User: The target is Baculoviral IAP repeat-containing protein 5.2 from Trichinella.

Target sequence: MASLFDIKEHLVELYGPVDMALESNRLSSFASWPYTSKDRCNKQNLAKAGFYHDPTDSDGDCVRCFFCLKELHDWERNDNPWDEHVRHTIKKGKPCPFIELGKVEAELTVGEFFELTNKRLDIVFEKLKEEVLKTFDNY

Starting minibinder: GRGDRRQRKAIESLDDMRKQIRKQRQIFFVELFADDDDDDDDDDDDDDDDEEIIAEAQKSKKVPFAAAPPPFLVAFWIFDKILAELFEASR

This is the structural model for those sequences.
């Protein structure tokens, strides 16, 4: 009955902070961001590109995409957050569906958001399958 | 062997769960964004009611994101997580 695989534990990590689906909440996460509105990597541009501030002990400028959970850090003043999101996902061969859609939140429709959640369901379950495989391979 | 059988069952269980969640998500979307009146207005008392409800939900797909209430958008975002946790807890 109790499986070797605890799905609840993995879901918490895979879904991230649930309120970060809203751009205004992502923007609010950047309370201590070191770049200003004159810089290209400002918090407004980061939030529009899907990022929220997710600092770690070693990387105070770490951000994470609300959709694909990609982490980026070591930001420079003139980095364009949208372009960096594209470059670091397309280069890995797995485009983020949010960034691939090419629209900021203000340009989305409810239907486009619904289709994004359909794609997220598939991504989450493929990662769950990977964790199942790892669990059994450890023996 | 036995380990392989348990692995296949676990994968099949995840696939079944994903299918159930997708189905419930579609129903949830229809309920949230269709103009569904359950007020016993049965003037269209034929078998096309489901098609009409689905058509209303599809019209709602064109509503701007900014025009939808934020709690509905957040509920949509977390819906799959909630169902997966409940599905796992109920077995």
């Amino acid at each position: 009955m109790a499986s070797l695989f605890d799905i609840k534990e993995h879901l918490v990590e895979l879904y991230g902070p649930v309120d970060m689906a809203l751009e205004s909440n992502r923007l609010s996460s950047f309370a201590s961001w070191p770049y200003t509105s004159k810089d290209r990597c400002n918090k407004q541009n980061l939030a529009k590109a899907g990022f929220y501030h997710d600092p770690t002990d070693s990387d105070g400028d770490c951000v994470r995409c609300f959709f694909c959970l990609k982490e980026l850090h070591d930001w420079e003043r003139n980095d364009n957050p949208w372009d960096e999101h594209v470059r670091h996902t397309i280069k890995k061969g797995k485009p983020c569906p949010f960034i691939e859609l090419g629209k900021v939140e203000a340009e989305l429709t409810v239907g486009e958001f619904f289709e994004l959640t359909n794609k997220r369901l598939d991504i989450v379950f493929e990662k769950l399958k990977e964790e199942v495989l790892k669990t059994f391979d450890n023996y | 062997g036995r380990g392989d059988r348990r692995q296949r069952k676990a994968i099949e269980s995840l696939d079944d769960m994903r299918k159930q969640i997708r189905k419930q998500r579609q129903i949830f979307f229809v309920e949230l964004f269709a103009d569904d009146d359950d007020d016993d207005d049965d003037d269209d008392d034929d078998d096309d009611d489901d098609e009409e409800i689905i058509a209303e939900a599809q019209k709602s797909k064109k509503v701007p994101f900014a025009a939808a209430p934020p709690p509905f958008l957040v509920a949509f975002w977390i819906f799959d997580k909630i169902l997966a946790e409940l599905f796992e807890a109920s077995r």

Reply: All structures and effects described here come from computation, not experimental measurement.

User: The first trial makes binder substitutions I11V, R18T and F29M in helix 1. I11 touches target K129 and V132, R18 forms salt bridges with target D122 and E126, and F29 rests on target V110 and F114. What happens?

Reply: They are predicted to diminish binding greatly. No reliable complex emerges, so blaming the removal of arginine's charge is only a guess.

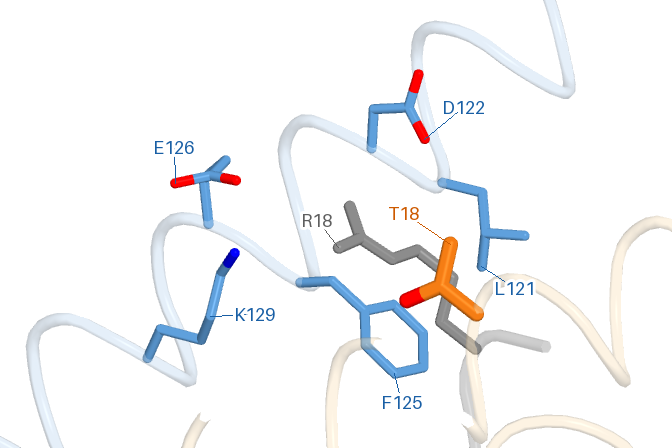
R18T is shown with the old side chain gray, the new orange, and target residues including D122 and E126 blue. Dashes in these pictures mark polar contacts in a single prediction; the text follows the consensus of the predictions, so the two can differ.

User: What about I11Q, L14M and R18N? Binder L14, also in helix 1, lies against target F125, L128 and K129.

Reply: This is expected to be a much weaker binder. Its placement is uncertain, leaving no contacts to explain why.

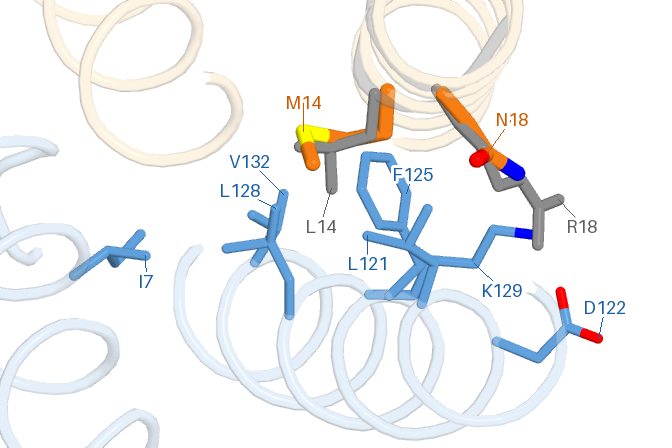
L14M and R18N appear with target D122, F125, L128 and K129.

User: And A67P, at a binder loop position without steady target contact?

Reply: It is predicted to be strongly deleterious, with no dependable binding arrangement. Proline restricts the backbone and may distort the loop.

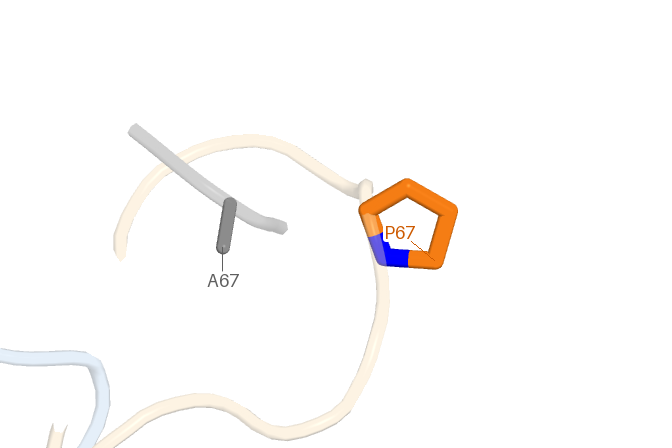
A67P is overlaid on the parent's pose, with no target residue close enough to draw.

User: Next come L14E, R22E and R25E in helix 1. Binder R22 pairs with target D122, while R25 hydrogen-bonds to target T117 and N118.

Reply: Predicted binding diminishes sharply. The complex cannot be modelled confidently, though glutamate could plausibly repel target D122.

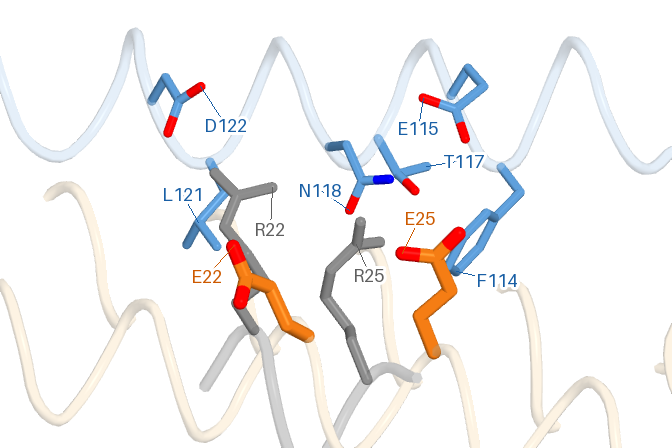
R25E and R22E are overlaid on the parent's pose beside target T117, N118 and D122.

User: How about A68F, I78G and L86D? Binder loop residue A68 grazes target V110. In helix 3, I78 touches target V18, and L86 has no steady partner.

Reply: They are predicted to boost binding, and this becomes the parent sequence. F68 settles against target V110, G78 scarcely reaches target V18, and D86 remains unengaged. Binder D80 gains a salt bridge with target R120. Added nonpolar burial and that bridge may help, but no substitution can be credited alone.

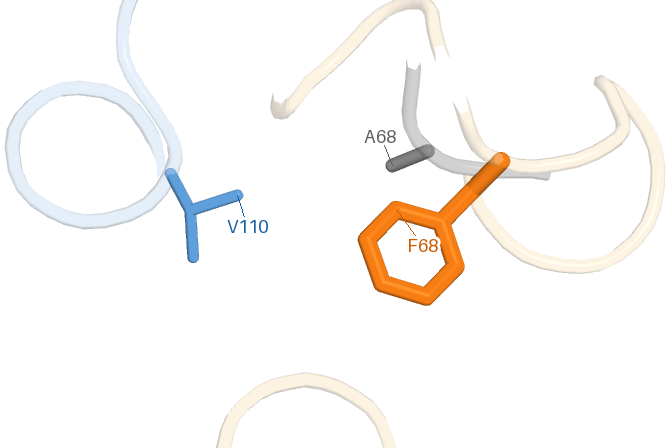
A68F appears with target V110.

User: What do L14R, F29H and F65L do? Binder loop residue F65 contacts target L22, E105, L108 and F113.

Reply: Together they are predicted to be highly deleterious. R14 keeps leucine's neighbors, H29 loses target V110, and L65 touches target L108, V110 and F113. Binder D80's bridge disappears. Placing polar groups against nonpolar surfaces may be costly.

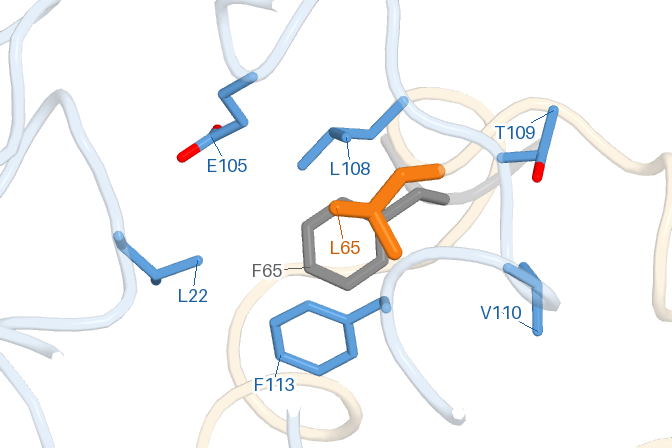
F65L appears with target L22, L108, V110 and F113.

User: Consider I21V, R25H and K81E. Binder I21 in helix 1 touches target L121 and F125, R25 bonds to target T117 and N118, and K81 in helix 3 meets target Y15.

Reply: A weaker binder is expected. The pose shifts, V21 loses target F125, H25 lacks the hydrogen bonds, and E81 has no lasting contact. The shorter side chains may not reach far enough.

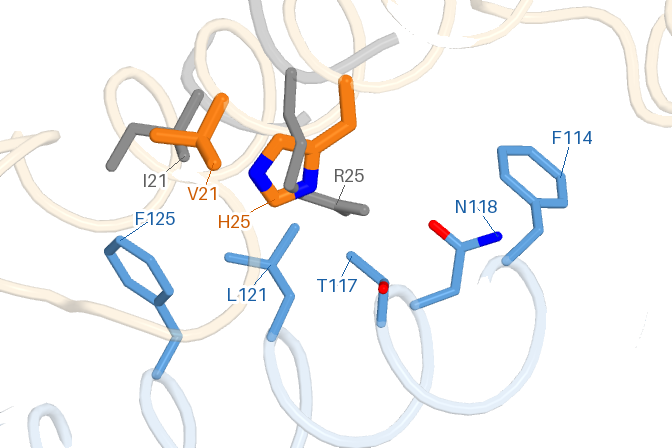
R25H and I21V appear with target T117, N118, L121 and F125.

User: What about F65L alone, replacing the ring beside target L22, E105, L108 and F113?

Reply: It is predicted to be beneficial and joins the parent sequence. L65 contacts target L108 and F113, with a backbone hydrogen bond to L108. Binder K61 now reaches target F114, and binder P70 reaches target L22, suggesting that the smaller residue lets its surroundings settle closer. The earlier loss with F65L therefore probably involves L14R, F29H or both.

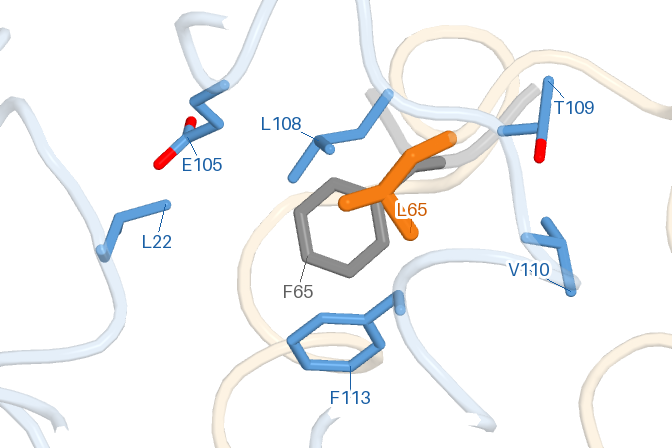
F65L is drawn among target L22, E105, L108 and F113.

User: And K61M, L73F and V74M? Binder K61 in helix 2 touches target G111 and F114. In helix 3, L73 meets target A21, L22 and F113, and V74 meets target D19 and L22.

Reply: These are predicted to diminish binding. M61 keeps its backbone hydrogen bonds but loses target F114, F73 retains the same partners, and M74 adds target V18. The lost contact or crowding might contribute.

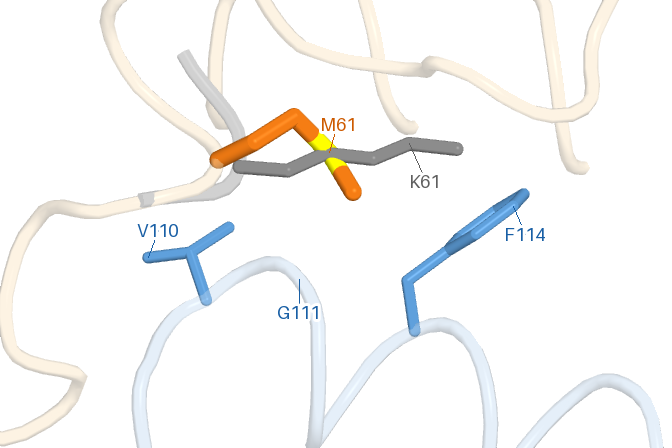
K61M appears with target V110, G111 and F114.

User: What does L14E do by itself? The leucine currently touches target M1, F125, L128 and K129.

Reply: A far weaker binder is expected. E14 sits among target I7, F125, L128 and V132, all nonpolar. Burying a charge there without a partner probably explains the penalty.

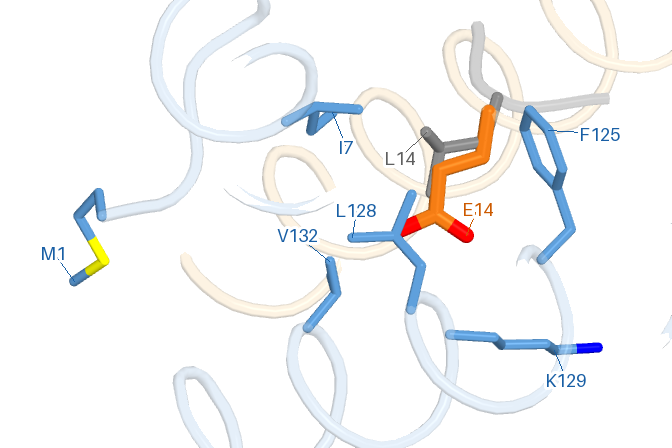
L14E appears with target I7, F125, L128 and V132.

User: How do L14A, K61E and P70A fare? Binder P70, in helix 3, leans on target L22.

Reply: The combination is predicted to be deleterious. A14 retains only target F125, E61 loses target F114, and A70 just brushes target L22. Thinner packing is a likely cause.

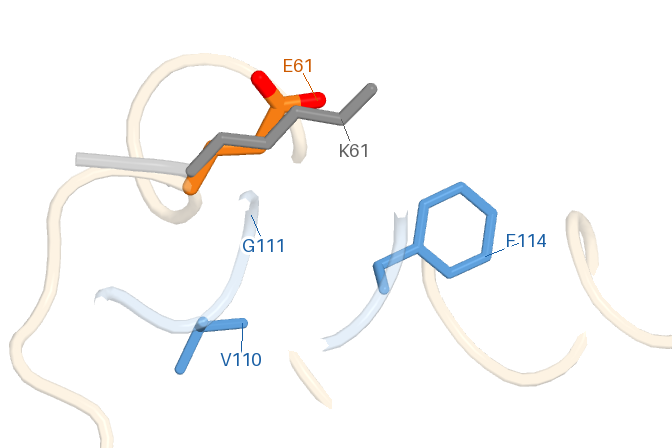
K61E is shown near target V110, G111 and F114.

User: What about F29L alone, where the binder's ring covers target V110 and F114?

Reply: It is predicted to diminish binding severely. L29 touches both residues still, but binder K61 loses its backbone hydrogen bond to target G111 and its contact with F114. Phenylalanine's particular shape may support the neighboring interface.

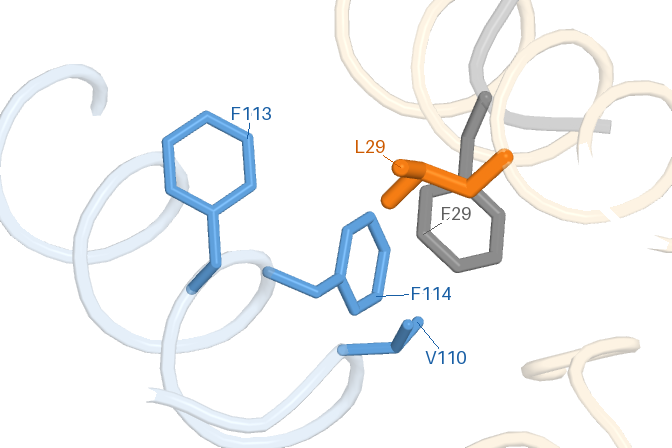
F29L appears with target V110, F113 and F114.

User: Take M17N, F29Y and F76W. Binder M17 in helix 1 touches target I7 and F125, and F76 in helix 3 touches target F113, F114 and T117.

Reply: This is expected to be a weaker binder. N17 loses target I7, Y29 keeps the ring's partners, and W76 exchanges target T117 for V110. Binder L73 also leaves target F113. Extra polarity or bulk may disturb the fit.

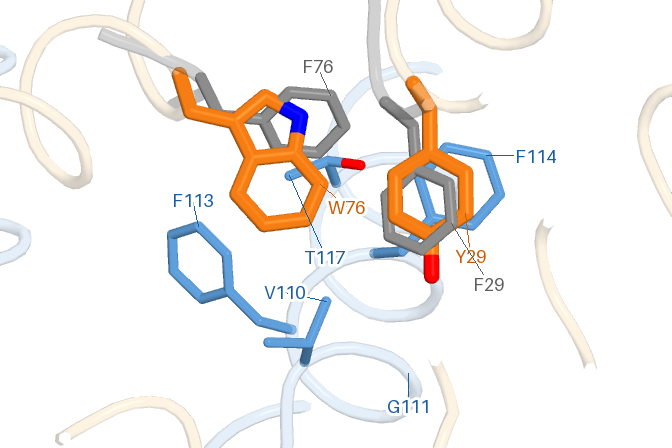
F76W and F29Y appear with target V110, F113, F114 and T117.

User: What of Q7A, R18K and V74M? Binder Q7 in helix 1 contacts target L133 and F136, while R18 bridges target D122 and E126.

Reply: The predicted effect is strongly deleterious. A7 loses target L133, K18 bridges only target D122, and M74 again adds target V18. Arginine's broad charged tip may span the acids better, though this trial does not isolate that effect.

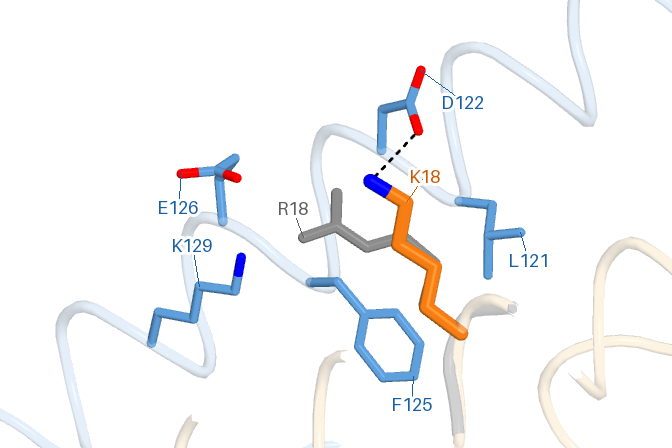
R18K appears with target D122, F125 and E126.

User: And I21L, L73T and R91K? Binder I21 meets target L121 and F125, L73 meets target A21, L22 and F113, and terminal R91 touches target M1.

Reply: Binding is predicted to diminish. L21 keeps its partners, T73 loses target A21, and K91 disengages. Reduced packing may be responsible.

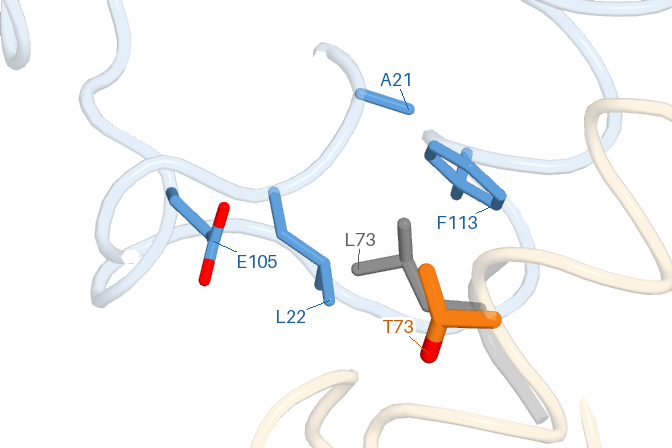
L73T appears with target A21, L22 and F113.

User: What happens with R18F, F29V and F76Y? Besides its salt bridges, binder R18 lies along target L121 and F125.

Reply: A much weaker binder is expected. F18 adds target V124 and L128 but cannot form salt bridges, V29 loses target V110, and Y76 keeps its partners. Binder D15 also loses its bridge to target K129. The added nonpolar contact apparently cannot offset these losses.

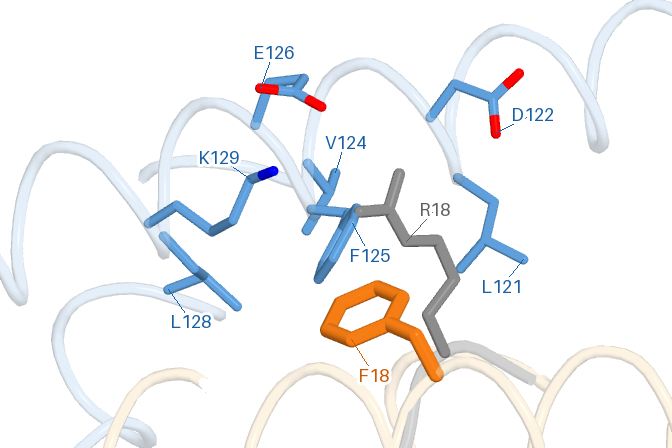
R18F appears with target D122, V124, F125, E126 and L128.

User: Which design is best overall?

Reply: The one carrying F65L, A68F, I78G and L86D, which has a confidently modelled interface and is expected to be a far stronger binder than the start.

Its sequence: GRGDRRQRKAIESLDDMRKQIRKQRQIFFVELFADDDDDDDDDDDDDDDDEEIIAEAQKSKKVPLAAFPPPFLVAFWGFDKILAEDFEASR

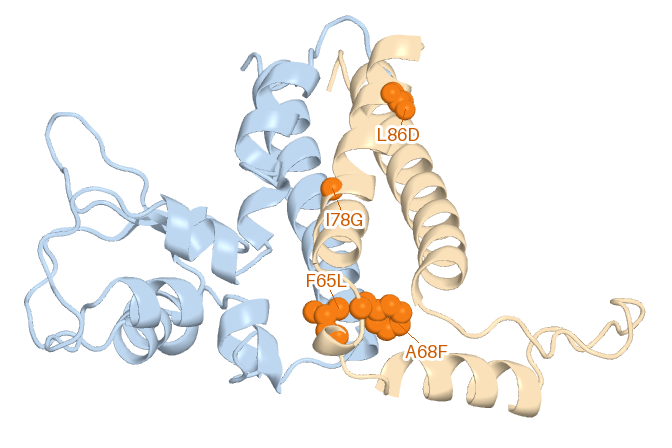
The final complex shows the target pale blue, the binder pale orange, and side chains changed from the start as orange spheres.

User: What does this target want from a binder?

Reply: The predictions favor nonpolar packing bordered by matched charges. Single substitutions give the clearest evidence, supporting binder L14 against target F125 and L128, binder F29 against target V110 and F114, and leucine over phenylalanine at binder position 65, beside target L108 and F113.

Combined substitutions more tentatively favor binder R18 and R22 near the target's D122 and E126 patch, R25 bonding to target T117 and N118, and F68 on target V110. Binder W77 sits among target F66, F67 and F113, but no trial tests it.

The predictions disfavor glutamate at binder position 14, leucine at 29 and proline at 67, along with combinations that strip helix 1 of its salt bridges.